Side chains at the interface of a minibinder and a TetR family regulator

The target is a bacterial TetR family transcriptional regulator, or possibly one domain of it: MDREHAVFLLKCHAFVHEDLEHPKMQRGFLGMLRPYNGELVEENFHELMQIIEVLADDLGQPALDREIIACFWSICQLATAWAVYPEGMLRRNGLLTADQEETIEEWIDMISYAVMVLLEGEGQLDEALWGYREYLKRA

The starting design is a helical minibinder of 90 residues: NLKKEAMRLYARIDDPELMDKLNFYSDILSGNFDVDLDEVLDDLYDLRSKIQVVIDSIDEDDGVEKIAYKFMRGNASDLIEQAKEKIKKQ

The predicted pose of the binder on its target:
């Protein structure tokens, strides 16, 4: 995955790509939650963690691409609002199993933590991906 | 960049009559539940019609809002096709 393709996929997962017909706009990380069809697509989570790895240098720069930051922020903010908060659409309608509630919270936490570490500019990729690598060991 | 703004708006639409129903039927159609698929299809046509009423009520100058609800209508149309396919396979 090169940088240009990573940015393309990130915009799709964040629900902001111009190609509204692209499958990742409808079935990406945010798309899979709206509308929600009973499935958390784990491939979307792994793809986002790969995107973070590809964009790690970008996230560490003193001059940041506002759009990249907005995408990661939107993914974490909106997924939390829809699927984690009790008044969120997926929670208030009882659409998530207990296992799915735990899963989406873990995914959001790992994405958010990784981006936070990289944005500090002194964090290393190993630290940013620590939680994700522990997650992969449990599989 | 009207499409980008429209998707941001779509992400914030929290209408129980529209988005909650889309989620409900999406969940039903993704499973192997024993449901009356003809009734589900009728309900989906009604839901798409309600979304169209909202689109028709939006001022032509509010292109961002129109695009957002047209995207929602597309989701309803996708569910309609899924229901039709399930009925055909009965």
């Amino acid at each position: 995955m090169d940088r240009e393709h990573a940015v393309f996929l990130l915009k799709c997962h964040a629900f902001v790509h111009e190609d509204l017909e692209h499958p990742k706009m409808q079935r990406g990380f945010l798309g899979m939650l709206r509308p929600y069809n009973g499935e958390l697509v784990e491939e979307n989570f792994h793809e986002l963690m790969q995107i973070i790895e590809v964009l790690a240098d970008d996230l560490g720069q003193p001059a940041l691409d506002r759009e990249i930051i907005a995408c990661f922020w939107s993914i974490c903010q909106l997924a939390t609002a829809w699927a984690v908060y009790p008044e969120g659409m997926l929670r208030r309608n009882g659409l998530l199993t207990a296992d799915q509630e735990e899963t989406i919270e873990e995914w959001i936490d790992m994405i958010s933590y990784a981006v936070m570490v990289l944005l500090e500019g002194e964090g290393q990729l190993d630290e940013a991906l620590w939680g994700y690598r522990e997650y992969l060991k449990r599989a | 960049n009207l499409k980008k703004e429209a998707m941001r708006l779509y992400a914030r639409i929290d209408d129980p009559e529209l988005m909650d129903k889309l989620n409900f039927y999406s969940d039903i159609l993704s499973g192997n539940f024993d449901v009356d698929l003809d009734e589900v299809l009728d309900d989906l046509y009604d839901l798409r019609s309600k979304i169209q009423v909202v689109i028709d009520s939006i001022d032509e100058d509010d292109g961002v809002e129109k695009i957002a609800y047209k995207f929602m209508r597309g989701n309803a149309s996708d569910l309609i096709e899924q229901a039709k396919e399930k009925i055909k396979k009965q």

The site spans several loops and helices of the target. The binder's first helix lies against target Phe15, Val16, Leu20 and Met25, and also reaches Arg34, Glu67 and Trp82. Its second helix meets the target loop from Arg34 to Asn37, along with Met89, Arg92, Asn93 and Leu95. Its fourth helix adds contacts around target Leu20 and Pro35.

All structures and binding effects here are computed, not measured. Each design is made by mutating the current lead, the best binder so far, and is compared with it.

Binder Phe24, in the second helix, has no steady contact with the target. Does Phe24→Ile favour binding or disfavour it? The prediction favours it, and this design becomes the current lead. Isoleucine rests against target Asn93, which suggests that a compact, branched side chain fits here better than a ring.

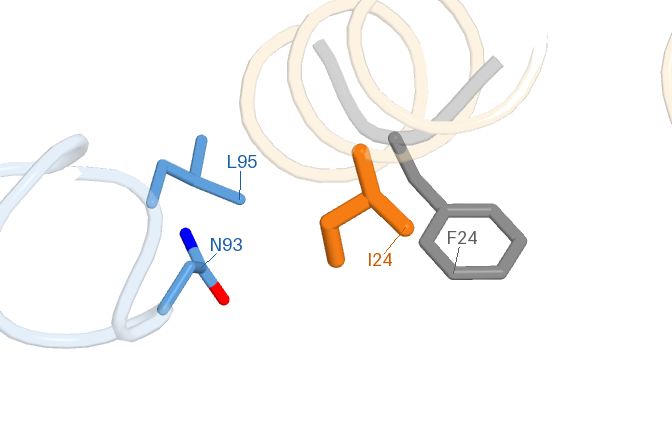
Phe24→Ile beside target Asn93 and Leu95, with the old side chain gray, the new one orange and the target's residues blue. These views use one predicted model apiece and draw its polar contacts as dashes; the discussion ignores those that don't recur across predictions.

Asn1, at the tip of the binder, only grazes target Glu18. Does Asn1→Arg improve complementarity with the target? No, predicted binding worsens, and asparagine stays. Arginine does form a salt bridge with Glu18, but an ion pair at a mobile chain end may not repay the cost of holding a long side chain still.

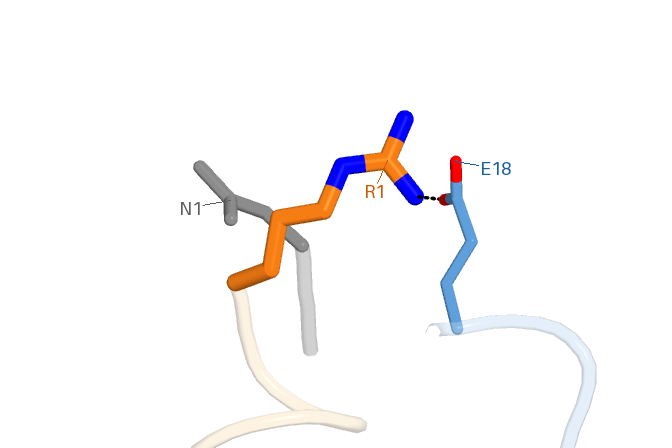
Asn1→Arg beside target Glu18.

In the first helix, binder Lys3 lies against target Glu18 and Leu20. Does the Lys3→Tyr design retain, exceed or fall short of the current lead's binding? It is predicted to fall short and is set aside. Tyrosine touches the same residues, so the difference may be the loss of a positive charge near the acidic Glu18.

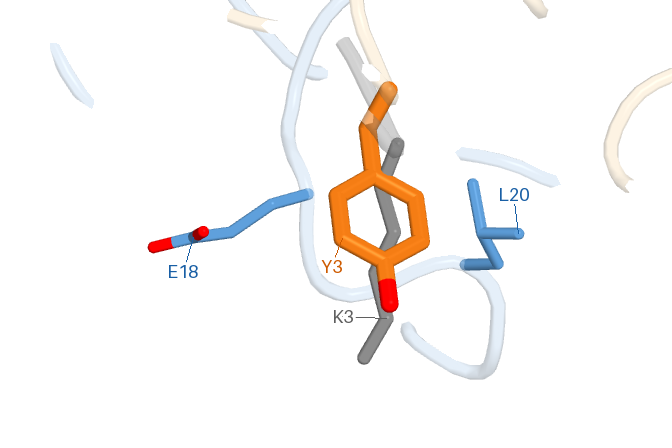
Lys3→Tyr with target Glu18 and Leu20.

How would you describe the impact of Lys3→Gln, which replaces that same lysine next to target Glu18 and Leu20? Strongly negative, by the prediction, so lysine remains. Glutamine hardly reaches either residue. Taken with tyrosine, this suggests that the position benefits from both the reach and the charge of lysine.

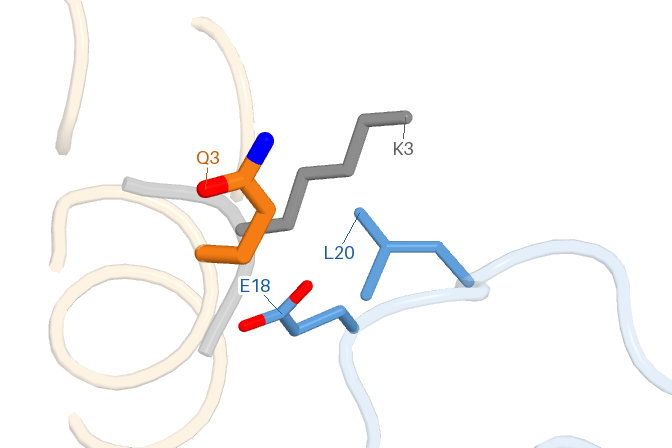
Lys3→Gln with target Glu18 and Leu20.

Binder Ser30, in the second helix, touches target Asn37 and hydrogen bonds to its backbone. Does binding go down after Ser30→Arg? Yes, computed binding drops, and serine is kept. Arginine still touches Asn37 but lacks the hydrogen bond, probably because a short hydroxyl is better placed to meet a nearby backbone.

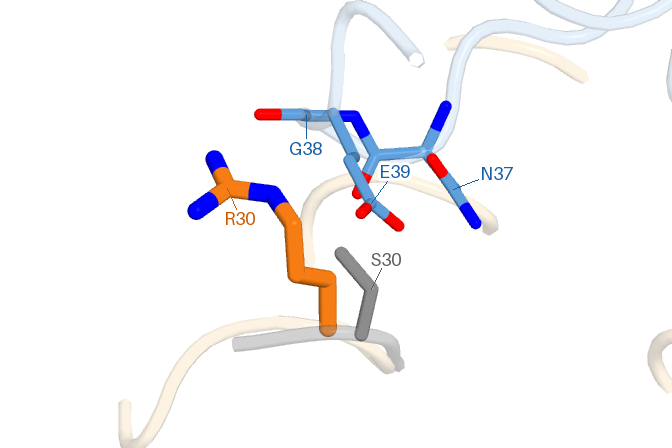
Ser30→Arg near target Asn37, Gly38 and Glu39.

Binder Lys4, in the first helix, touches target Val16 and forms a salt bridge with Glu67. Binder Asp20, in the second, forms one with target Arg92, hydrogen bonds to Asn93 and lies against Met89 and Asn93. Do Lys4→His and Asp20→Ile together compromise binding? Yes, predicted binding suffers badly, and neither is kept. Histidine retains only Val16 and isoleucine only Met89, while binder Asn23, Ser26 and Asp27 also lose packing. The two broken salt bridges are a likely cause, though each mutation's share is unknown.

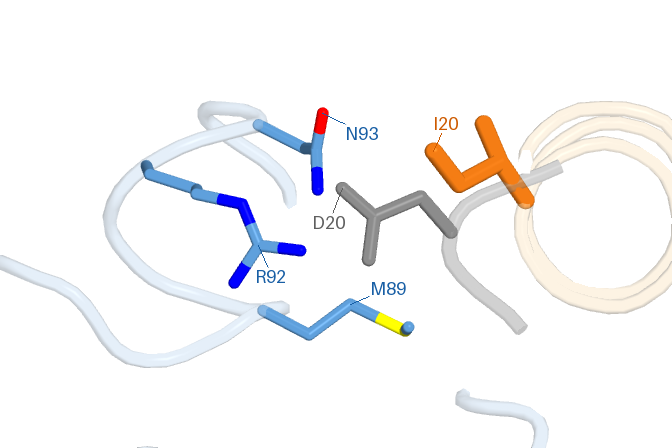
Asp20→Ile with target Met89, Arg92 and Asn93.

Binder Tyr10, in the first helix, sits against target Phe15 and Arg34 and has hydrogen bonds with the latter. Does Tyr10→Asp favour binding or disfavour it? It heavily disfavours modelled binding, so tyrosine stays. The variant cannot be placed reliably on the target, leaving its contacts unknown. A short, charged side chain presumably cannot fill the space the ring occupies.

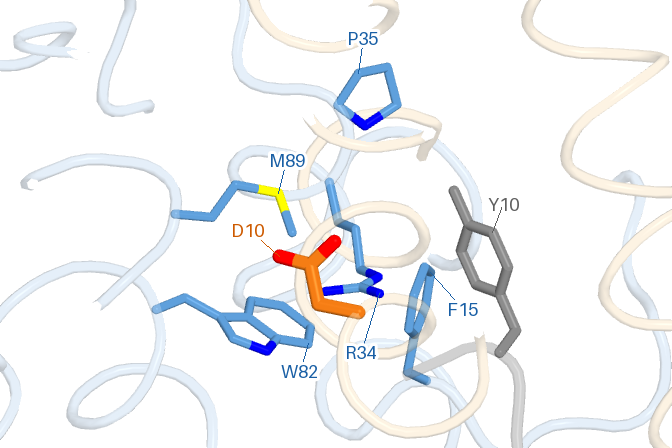
Tyr10→Asp laid onto the earlier design's pose, with target Phe15, Arg34, Pro35, Trp82 and Met89.

From the fourth helix, binder Phe71 contacts target Phe15, Leu20 and Gln26. Does Phe71→Val improve the fit at the interface? No, predicted binding is about unchanged, and the current lead stands. Valine merely brushes Leu20, so the phenylalanine's contacts seem to contribute less than their extent suggests.

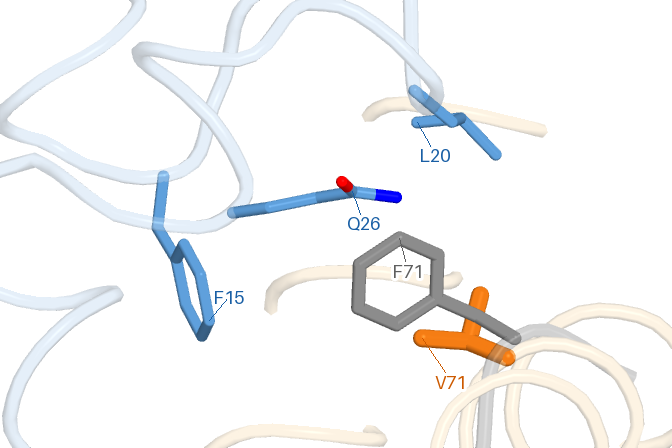
Phe71→Val with target Phe15, Leu20 and Gln26.

Asp20→Trp alone replaces the binder aspartate that engages target Met89, Arg92 and Asn93. Does this design match, exceed or fall short of the current lead? Its computed binding falls short, and it is dropped. Tryptophan leans on Asn93 without the salt bridge or hydrogen bond. Packing is both gained and lost elsewhere, and the gains apparently cannot replace those polar links.

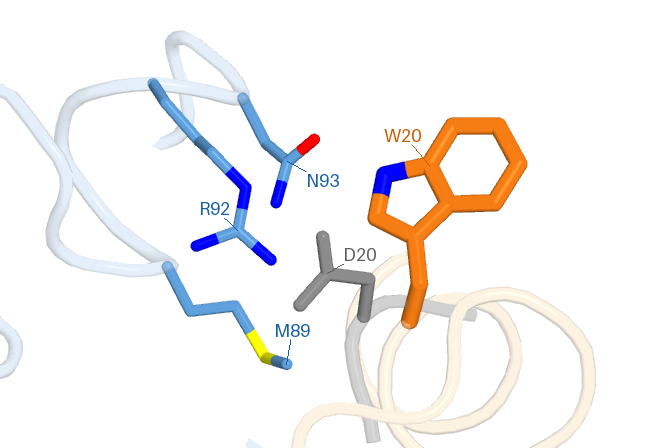
Asp20→Trp with target Met89, Arg92 and Asn93.

Phe71→Tyr adds a hydroxyl to the binder ring that meets target Phe15, Leu20 and Gln26. What is its impact on binding? Positive, according to the prediction, and this design becomes the current lead. Tyrosine touches Phe15 and Leu20 and shows no new hydrogen bond to the target, so the contacts do not explain the gain.

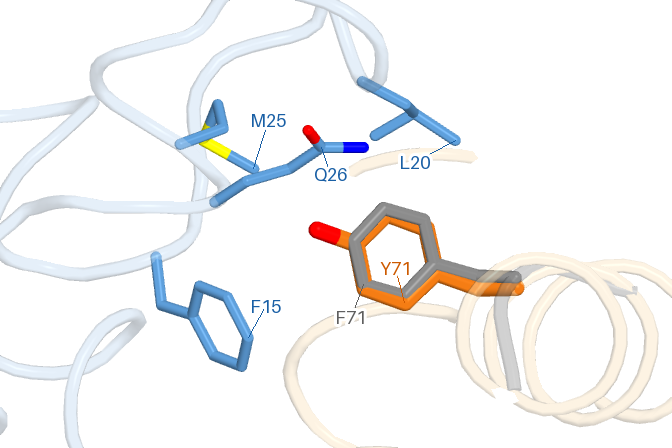
Phe71→Tyr with target Phe15, Leu20, Met25 and Gln26.

Binder Val53, in the third helix, makes no lasting contact with the target. Does binding go down after Val53→Asp? No, it is predicted to stay about level, and the mutation is not carried forward. Aspartate finds no steady partner either, as seems reasonable for a position away from the interface.

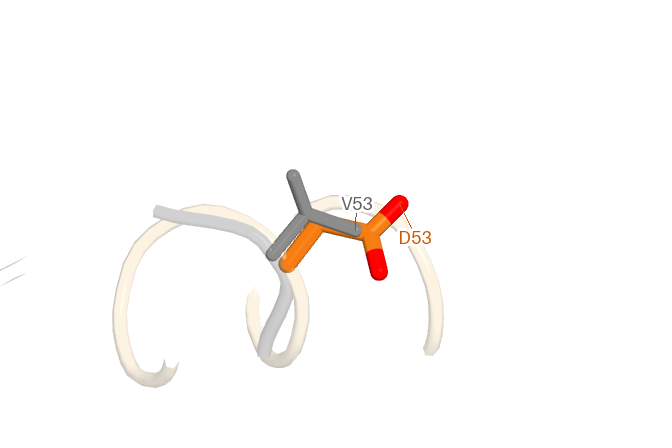
Val53→Asp, with no target residue close enough to be drawn.

Binder Leu22, in the second helix, just skims target Pro35. Does Leu22→Phe compromise binding? Yes, modelled binding falls sharply, and leucine stays. The ring makes no better contact with Pro35, while binder Asp27 loses its backbone hydrogen bond with target Tyr36 and binder Asn75 comes away from Pro35. The extra bulk may disturb how the binder's own helices sit together.

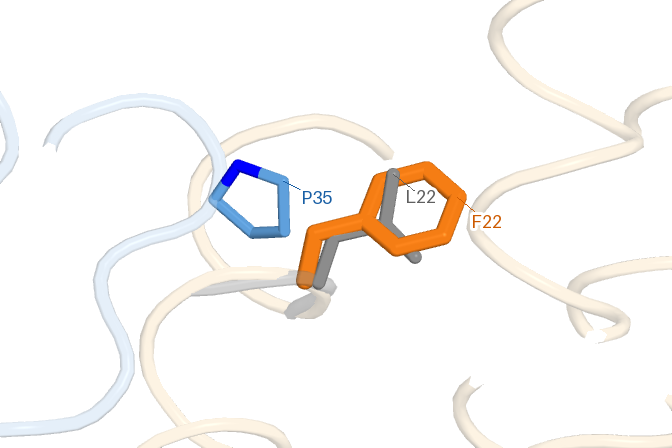
Leu22→Phe near target Pro35.

Binder Ile24 rests on target Asn93. Does Ile24→Val favour binding or disfavour it? Neither, it seems from the prediction, and isoleucine remains. Valine keeps the Asn93 contact, supporting the idea that a small branched side chain is enough here.

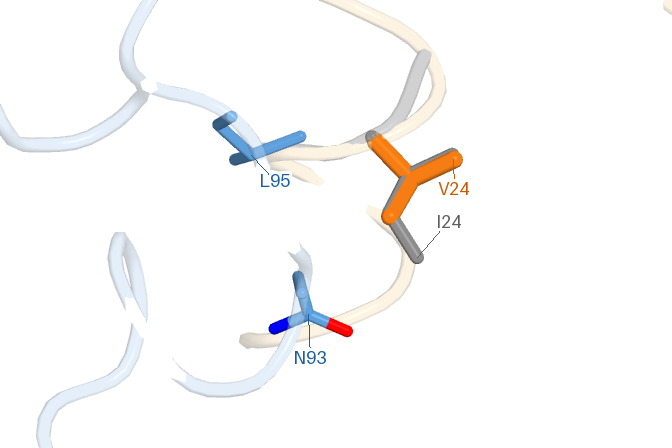
Ile24→Val with target Asn93 and Leu95.

Binder Met19, in the second helix, lies against target Arg34 and Met89. Does Met19→Trp improve complementarity? No, computed binding worsens, so methionine is kept. Tryptophan holds both contacts and adds target Pro35, but the backbone hydrogen bond between binder Asp27 and target Tyr36 disappears. The rigid ring may nudge the helix off the target loop, where flexible methionine can adapt.

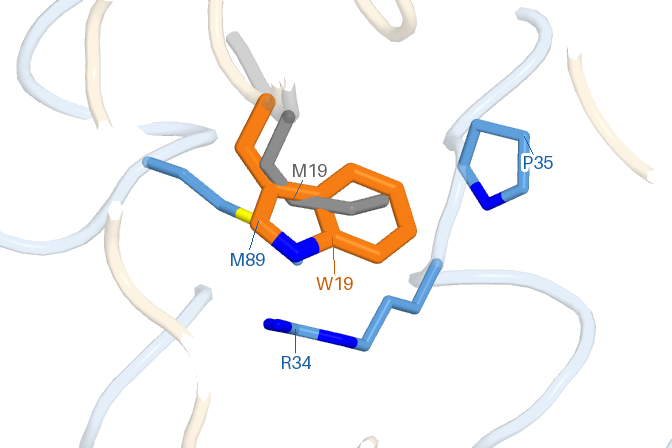
Met19→Trp with target Arg34, Pro35 and Met89.

In the current lead, Asp20 still pairs with target Arg92 and hydrogen bonds to Asn93. Does the Asp20→Tyr design retain, exceed or fall short of that lead's binding? It is predicted to fall short, and aspartate stays. Tyrosine touches target Met89 and Asn93 but makes neither polar link. Binder Lys3 and Asp14 gain contacts, while binder Asn23, Ile24 and Asp27 lose some. As with tryptophan, bulk seems a poor substitute for a matched charge.

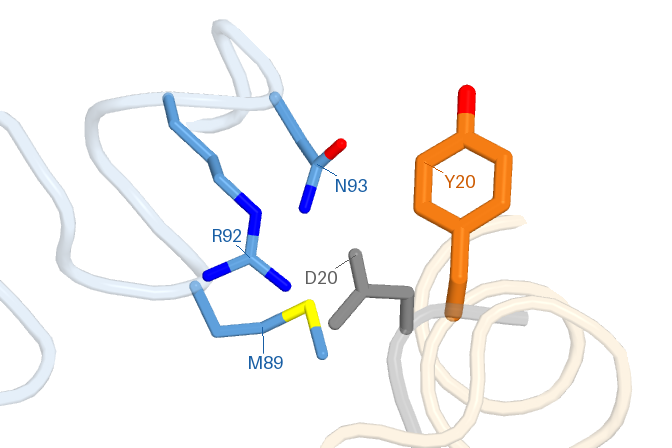
Asp20→Tyr with target Met89, Arg92 and Asn93.

Binder Asp27, in the second helix, touches target Leu95 and shares a backbone hydrogen bond with Tyr36, while binder Gly63, in the fourth, has no steady target contact. How would you describe the joint impact of Asp27→Val and Gly63→Glu? Positive for predicted binding, and both enter the current lead. Valine nestles against target Tyr36, Asn37 and Leu95, although the backbone bond is lost, as is binder Ser30's hydrogen bond to Asn37. Binder Glu63 has no steady partner on the target. Better nonpolar packing by valine or a firmer helix without glycine could each help, and this design cannot separate them.

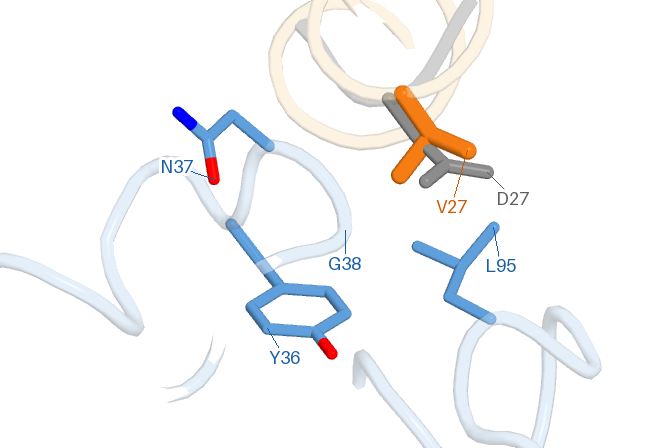
Asp27→Val with target Tyr36, Asn37, Gly38 and Leu95.

Binder Val27 now meets target Tyr36, Asn37 and Leu95, and binder Tyr71 rests on target Leu20. Does binding go down after Val27→Leu and Tyr71→Arg together? Yes, it is predicted to drop, and neither is kept. Leucine touches only Leu95, and arginine trades Leu20 for a hydrogen bond to the backbone of target Met25. Binder Ala11 and Met19 gain contacts with target Arg34 and Pro35 respectively, but lost packing at either mutated position may outweigh these.

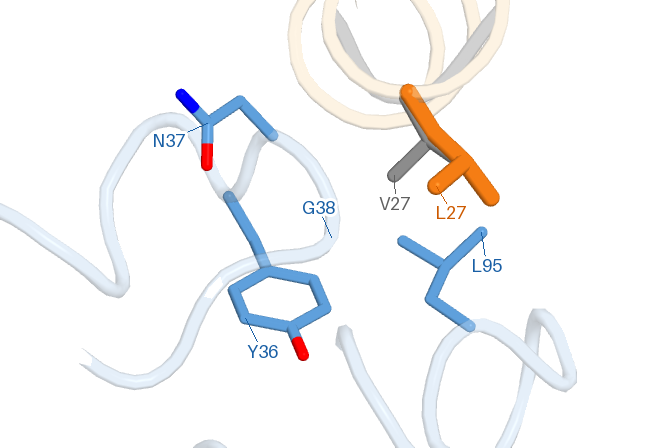
Val27→Leu with target Tyr36, Asn37, Gly38 and Leu95.

The best design overall carries Phe24→Ile, Asp27→Val, Gly63→Glu and Phe71→Tyr. Its interface is modelled with confidence, and its predicted binding is far better than that of the start.

Its sequence is: NLKKEAMRLYARIDDPELMDKLNIYSVILSGNFDVDLDEVLDDLYDLRSKIQVVIDSIDEDDEVEKIAYKYMRGNASDLIEQAKEKIKKQ

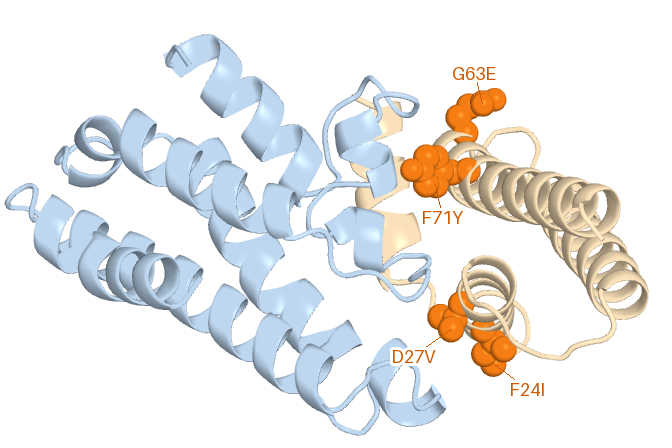
The whole final complex, with the target pale blue, the binder pale orange and the side chains that differ from the start as orange spheres.

What does this target want from a binder? On the first helix, the predictions favour the ring of Tyr10 against target Phe15 and Arg34, and the long, positive Lys3 beside target Glu18 and Leu20. Binder Lys4 pairs with target Glu67, though its value is never tested alone. On the second helix, they favour acidic Asp20 facing target Arg92 and Asn93, flexible Met19, a short serine at position 30 and a compact branched residue at 24. Valine at binder position 27 is favoured in company with Glu63, and tyrosine ranks best of the residues tried at 71.

The predictions argue against aromatic bulk at binder positions 19, 20 and 22, aspartate at 10, tyrosine or glutamine at 3, and arginine at 1 or 30. They tend to favour side chains that fit the available space and preserve the existing charge pairs, and an added contact alone does not ensure better predicted binding.